# Pairing a nanobody with a strand edge of porin F

A protein strand with an exposed edge poses a chemical problem. Its backbone amides and carbonyls need hydrogen bond partners at the right spacing, while the greasy side chains beside them are best hidden from water. A binder has to satisfy both with one conformation. Here the edge belonged to outer membrane porin F from Candidatus Venteria ishoeyi, and the binder was a nanobody.

Target sequence: MKLDELANVFTKYPENIITLEGHTDSDGSDAYNQKLSEQRAAAIERYLRHKNLNIARLTSVGYGESHPIASNATASGKAQNRRVEIKISVDPKRVPQTGVPQGTPYN

Starting nanobody: QVQLQESGGGLVQAGGSLRLSCAASGSLLSLYNTDWDRQAPGKQRELVATIKKDGSTYYADSVKGRFTISRDNAKNTVYLQMNSLKPEDTAVYYCNATDNFLEGLNLAYWGQGTQVTVSS

Here is the predicted structure of the unmutated complex.
Amino acid sequence: MKLDELANVFTKYPENIITLEGHTDSDGSDAYNQKLSEQRAAAIERYLRHKNLNIARLTSVGYGESHPIASNATASGKAQNRRVEIKISVDPKRVPQTGVPQGTPYN
Amino acid sequence: QVQLQESGGGLVQAGGSLRLSCAASGSLLSLYNTDWDRQAPGKQRELVATIKKDGSTYYADSVKGRFTISRDNAKNTVYLQMNSLKPEDTAVYYCNATDNFLEGLNLAYWGQGTQVTVSS
């Protein structure tokens, strides 16, 4: 399954920081949407950890309706806002420190 | 997995201009929605501009009319042209490439960021 493949990718790149960000559209109360967004992100986190317990840099947060990526005035925009984003970034502190200069040779 | 490298940041006087670049490898940016986000110290990250797969664009109100996002598919690069810069534009600017991985689940690959500092 695609999520299983993603879990494997996360173990291959331990320098990655992975944040699961939950989001909602603007329907419903702010409090309800905050809880819903947290629950969505946590469900994905639980699944990934069940598949691979060694994912070291995985966290989840909810943003409720506060971070739209599309208009909440349309059904299509609301559908895009109802999402979990898997944010993948590189932790600069996890760059190898074995005395190799910046710009490590690739030959 | 797509990898992103931002460049073009630096120190600039208010009223000046900078052009940020987001060069991609490992995949084509034309397959992703590409965003520029920014985060100033102690502040919440905000979406600045997006260019979608189909070429349509979106801008935050705070930058509309001053910033322009564009994509050069031949160079596999997305740009952010920043004009009429203000001190409040000072932030680390991040490029990210987003795709729908599953219904309701997006995958976003983020670069390391480039610092933009606007002096008064």

All structures and binding outcomes here were computed, and none was measured. Numbering is sequential along each chain and follows no antibody scheme.

In the starting model, the nanobody's CDR3 lay along the target strand, pairing backbones with target Val84, Ile86 and Ile88. Binder Phe101 and Leu102 rested against the target's N-terminal helix, and framework Arg45 formed a salt bridge with target Glu21. Each trial mutated the template, meaning the best nanobody so far.

## The CDR3 strand

Trial 1 changed Ala108 to Ser, and the variant was predicted to bind better, becoming the template. Both residues made the same backbone hydrogen bonds with target Ile86 and Ile88. Serine adds a hydroxyl with little bulk, but no new contact explained the gain.

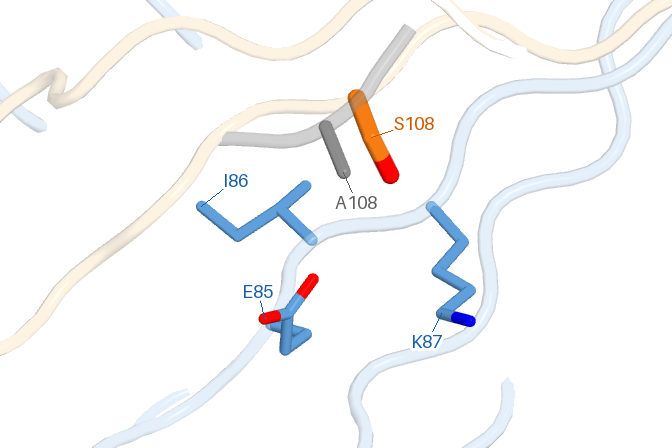
Ala108 to Ser near target Glu85, Ile86 and Lys87, with the old side chain gray, the new one orange and target residues blue. Only one of the repeated predictions is pictured each time, with dashes for its possible hydrogen bonds; the text follows the consensus of the predictions, so the two can differ.

Trial 2 combined Leu102 to Val, Ser108 to Asp and Tyr109 to Pro. Relative to the template, the predicted interaction was far weaker, with no reliable pose. Leu102 had touched target Lys2, Ser108 had paired with the strand, and Tyr109 had covered target Ile88. Proline fits strands poorly, although any of the three mutations could have contributed.

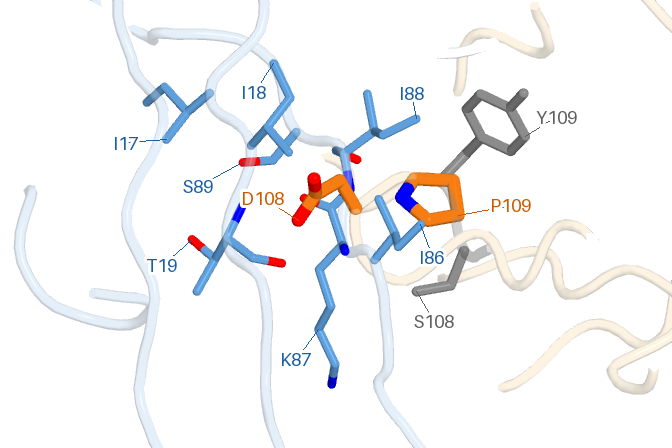
Ser108 to Asp and Tyr109 to Pro, overlaid on the template's pose near target Ile86, Lys87 and Ile88.

Trial 3 paired Thr34 to Val, in CDR1, with Ser108 to Asn. Against the template, this variant was expected to bind more weakly, and its placement was uncertain. Thr34 had made no consistent target contact. Asparagine may have suited the backbone pairing at 108 less well than serine, or the CDR1 mutation may have disturbed the nanobody itself.

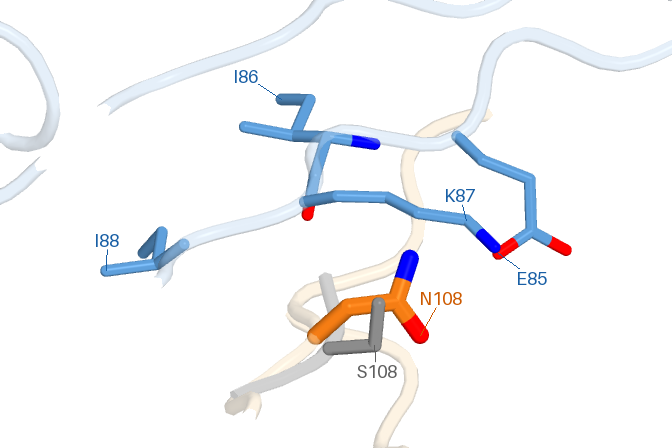
Ser108 to Asn, overlaid on the template's pose near target Glu85 through Ile88.

Trial 4 tried Tyr109 to Val alone, and modelled binding dropped. The tyrosine had lain against target Ile88, whereas the variant could not be placed with confidence. Valine is hydrophobic and favors strands, so the loss suggests that the ring's reach or breadth mattered.

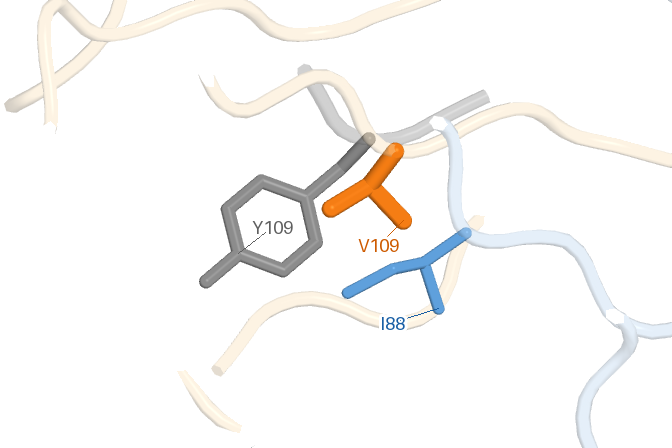
Tyr109 to Val beside target Ile88.

Trial 5 introduced Phe101 to Tyr, Gly104 to Asp and Ser108 to Tyr. The variant was predicted to bind far worse, without a dependable pose. Phe101 had contacted target Lys2 and Leu6, while Gly104 and Ser108 had hydrogen bonded to the strand. Enlarging two small residues in the paired segment may have prevented a close approach.

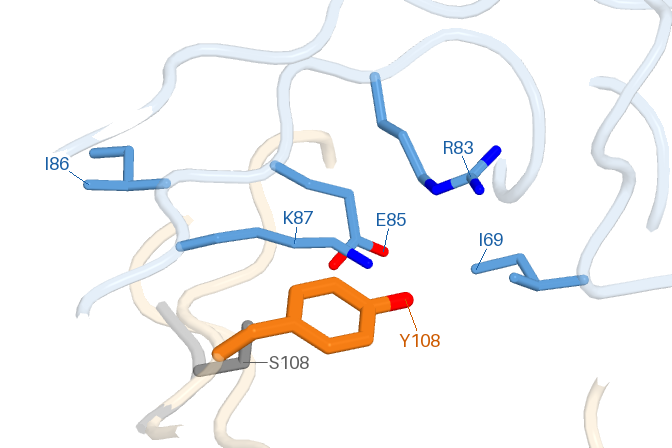
Ser108 to Tyr, overlaid on the template's pose near target Ile69, Glu85 and Lys87.

In trial 6, Gly104 to Asp and Leu105 to Tyr made the computed interaction far weaker. Gly104 had bonded to the backbone of target Val84, and Leu105 had nestled against target Val84 and Ile86. No trustworthy pose emerged. Losing glycine's conformational freedom, or crowding this hydrophobic spot with a ring, could each account for that.

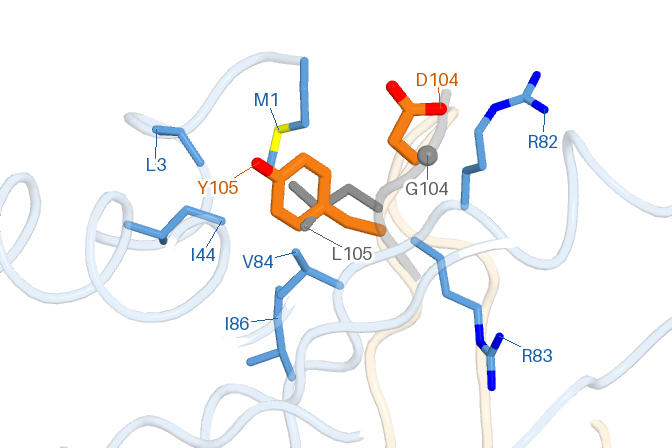
Gly104 to Asp and Leu105 to Tyr near target Leu3, Ile44, Val84 and Ile86.

Trial 7 changed Tyr109 to Gln, and the prediction was again weaker binding than the template's, with an uncertain pose. Glutamine is longer than valine but has a polar tip. Together, the two results suggest that target Ile88 is better covered by a broad aromatic face.

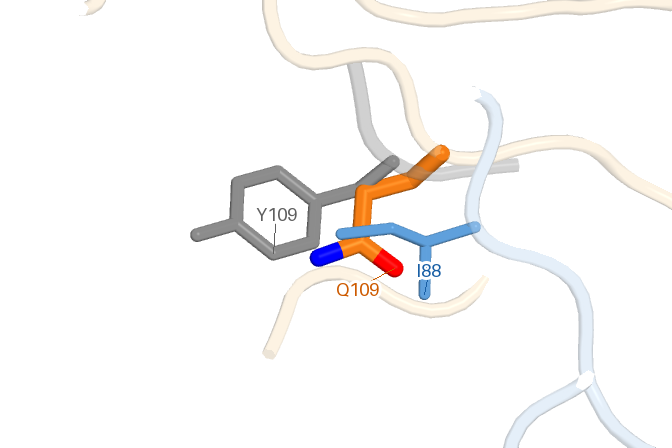
Tyr109 to Gln beside target Ile88.

## The CDR3 loop and its helical neighbors

Trial 8 tried Asp99 to Ile, near the start of CDR3. Modelled binding rose, and the mutation joined Ser108 in the template. Neither residue touched the target consistently, and binder Leu107 lost its contact with target Ile88, so the contacts did not explain the improvement. Replacing a charge with a branched hydrophobic group may have favored the loop's bound shape.

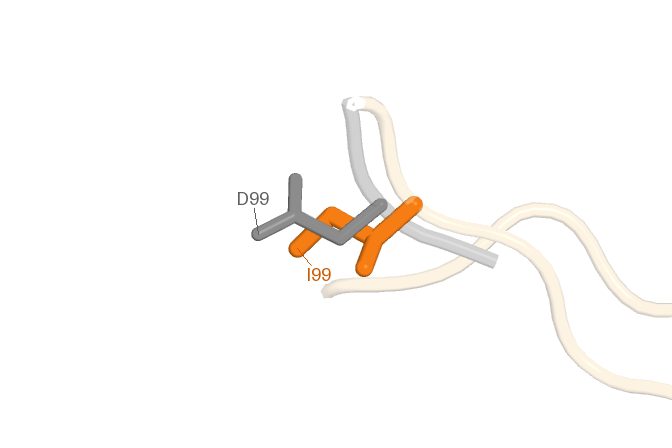
Asp99 to Ile, with no target residue close enough to be drawn.

The trial 9 variant carried Leu105 to Lys, Leu107 to Val and Ser108 to Gly, and was predicted to bind far worse. Its pose was unresolved. The leucines had covered target Leu6, Val84 and Ile86 between them. Plausibly, putting a charge on that greasy surface, trimming a side chain and loosening the paired backbone at 108 was too much together.

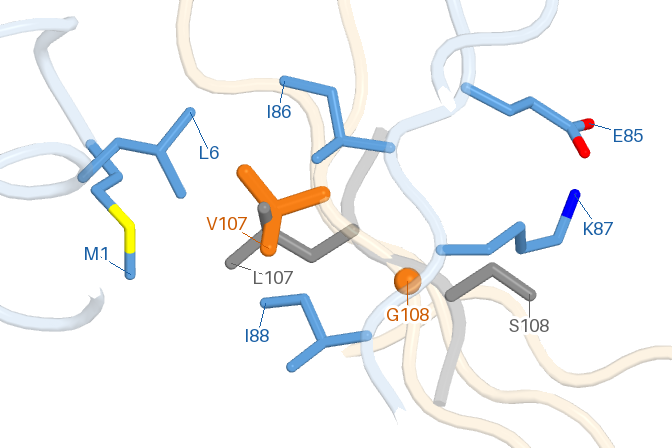
Leu107 to Val and Ser108 to Gly near target Leu6, Ile86 and Ile88.

Trial 10 made Phe101 to Pro, Leu102 to Glu and Leu107 to Tyr, leaving the predicted interaction far weaker than the template's. The nanobody shifted. Pro101 touched target Met1 in place of Lys2 and Leu6, while Glu102 stayed against target Lys2. Tyr107 kept target Ile86 and traded Leu6 for Met1, hydrogen bonding to its backbone. Binder Leu105 came away from target Val84 and Ile86. The new contacts apparently could not repay the lost hydrophobic packing.

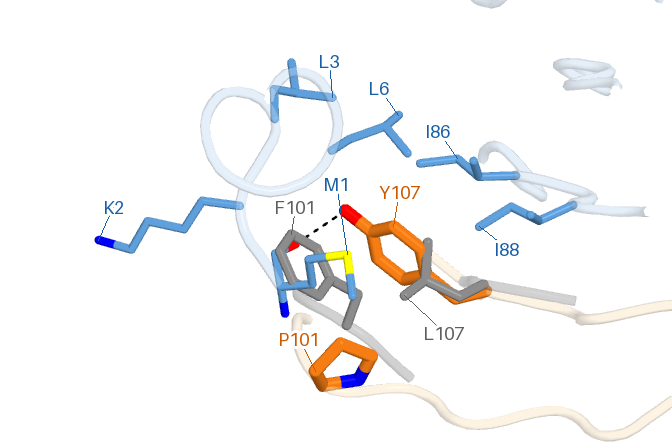
Phe101 to Pro and Leu107 to Tyr near target Met1, Lys2, Leu6 and Ile86.

Trial 11 brought together Leu31 to Asn, Phe101 to Tyr and Leu105 to Ile. The comparison predicted tighter binding, and all three were carried forward. Position 31, in CDR1, had no stable target contact either way. Tyr101 retained the packing on target Lys2 and Leu6 and added a hydrogen bond to the Lys2 backbone. Ile105 kept target Ile86 and exchanged Val84 for the helical residues Leu3 and Ile44. Either could have helped, and Tyr101 now looked an unlikely sole cause of the loss in trial 5.

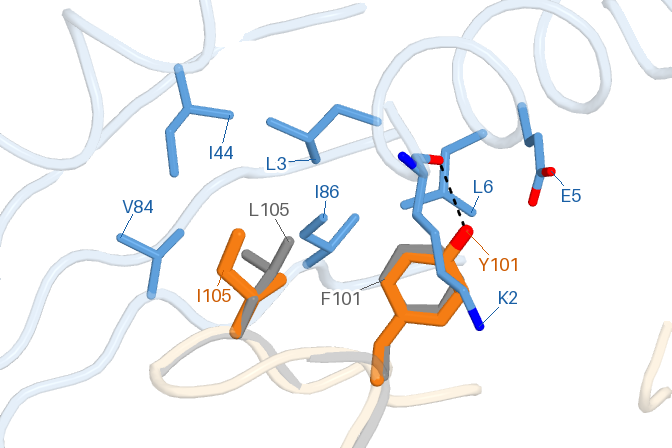
Phe101 to Tyr and Leu105 to Ile near target Lys2, Leu3, Leu6, Ile44 and Ile86.

Trial 12 tried Asn106 to Trp with Leu107 to Val, and computed binding fell. Trp106 preserved the backbone pairing and lay against target Ile69, Arg83 and Glu85, but gave up asparagine's hydrogen bond to Glu85. Val107 held target Leu6 and Ile86 and added Ile88. However, the pose moved, separating binder Arg45 from target Glu21 and binder Ile105 from target Ile44. The extra packing seems to have come at the expense of more useful interactions.

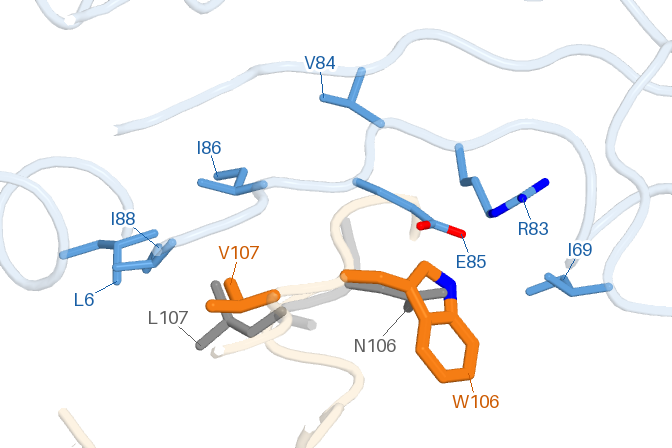
Asn106 to Trp and Leu107 to Val near target Leu6, Ile69, Arg83, Glu85 and Ile86.

The trial 13 variant, Lys53 to Arg in CDR2 plus Asn100 to Gln, was predicted to bind better and became the template. Neither position made a persistent target contact before or after. The pose shifted and binder Leu102 gained contact with target Leu3, so these conservative mutations may have acted indirectly.

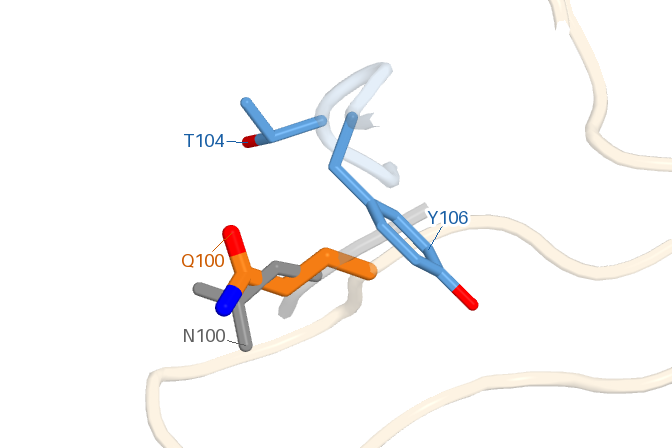
Asn100 to Gln near target Thr104 and Tyr106.

In trial 14, Leu102 to Asp weakened the predicted interaction. Leucine had touched target Lys2 and Leu3, but aspartate kept only Lys2 and formed no salt bridge with it. Despite the nearby positive charge, this position appeared to prefer a nonpolar side chain long enough to reach Leu3.

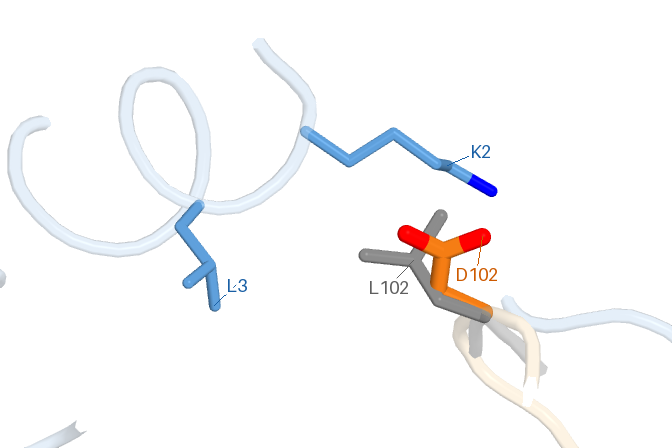
Leu102 to Asp beside target Lys2 and Leu3.

## CDR1 and the CDR3 contact surface

Trial 15 changed Asp35 to Tyr in CDR1. Variant and template were predicted to bind about equally, so the template stayed. Aspartate had made no regular target contact, whereas tyrosine reached target Ile69, and binder Lys52 gained a hydrogen bond to target Gln80. These additions brought no clear benefit.

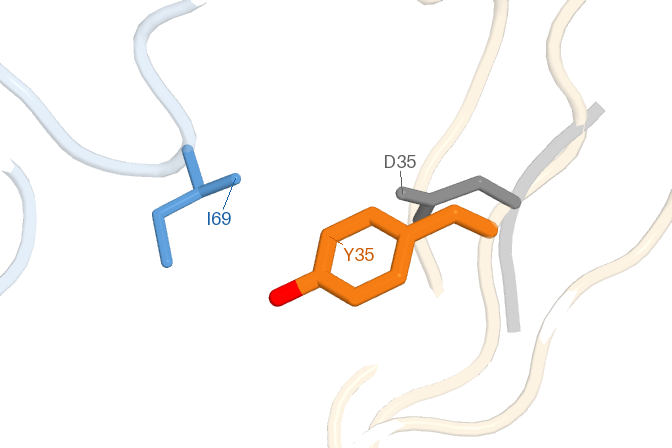
Asp35 to Tyr beside target Ile69.

Trial 16 tried Asp35 to Tyr with Leu102 to Met and Glu103 to Pro. Modelled binding rose, and all three entered the template. Tyr35 again met target Ile69, Met102 kept leucine's contacts with target Lys2 and Leu3, and binder Arg45 settled against target His67. Position 103 had no steady target contact with either residue. Since Tyr35 alone was neutral, flexible methionine or a proline-stiffened turn may have supplied the gain, perhaps in concert with it.

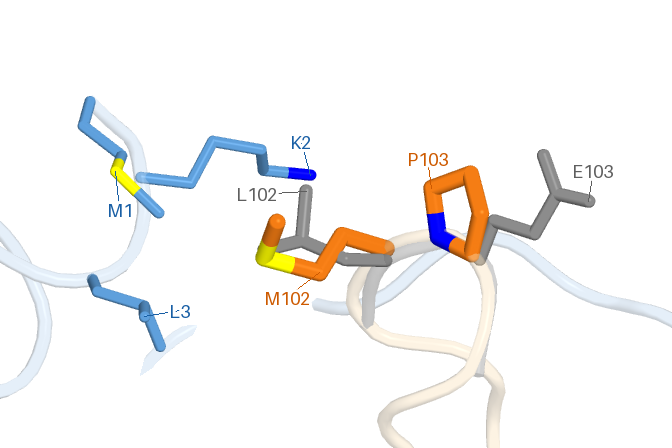
Leu102 to Met and Glu103 to Pro near target Met1, Lys2 and Leu3.

The trial 17 variant combined Gly104 to Glu, Leu107 to Pro and Tyr109 to Glu, and was predicted to bind far worse, with no credible pose. The original residues had engaged target Val84, Ile86 and Ile88, respectively. A proline within the strand and a charge in place of the aromatic ring probably undermined both pairing and packing, though no single mutation could be blamed.

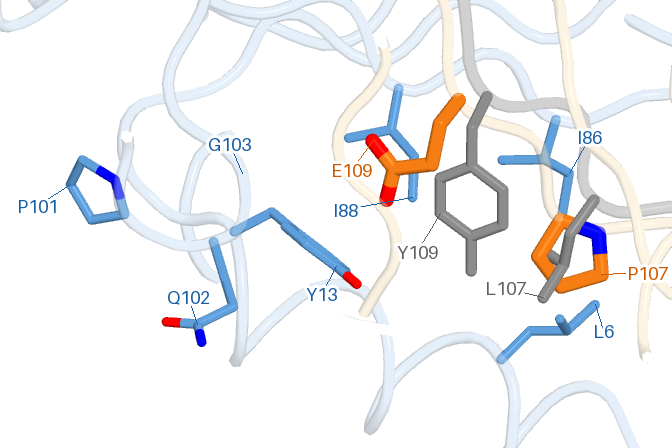
Leu107 to Pro and Tyr109 to Glu near target Leu6, Ile86 and Ile88.

## What this target wants

The best design came from trial 16 and was predicted to bind far better than the starting nanobody.

Final nanobody: QVQLQESGGGLVQAGGSLRLSCAASGSLLSNYNTYWDRQAPGKQRELVATIKRDGSTYYADSVKGRFTISRDNAKNTVYLQMNSLKPEDTAVYYCNATIQYMPGINLSYWGQGTQVTVSS

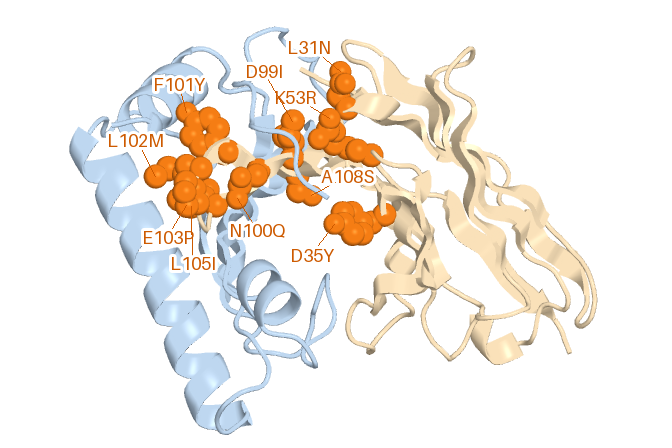
The final complex, with the target pale blue, the binder pale orange and side chains that differ from the start as orange spheres.

In its confidently modelled interface, binder Gly104, Asn106, Ser108 and Trp110 paired with the backbone of target Val84, Ile86 and Ile88, and Arg45 kept its salt bridge to target Glu21. Binder Lys52, Arg53, Asp54, Ile99 and Gln100 also met the target's C-terminal tail, although the contacts at 53, 99 and 100 were not consistently present when those mutations first appeared.

The predictions favor an intact CDR3 strand with glycine at binder position 104, serine at 108, and asparagine at 106 to hydrogen bond with target Glu85. They favor aliphatic residues at 105 and 107 against target Ile86, and tyrosine at 109 over target Ile88. Toward the helix, they favor an aromatic ring at 101 and a long nonpolar side chain at 102, with isoleucine preferred to aspartate at nearby 99.

They argue against replacing Tyr109 with a smaller or polar residue, or putting aspartate at 102. On less direct evidence from combined mutations, they also discourage proline within the paired strand, acids at 104, charge at 105, and bulky rings at positions 105 through 108.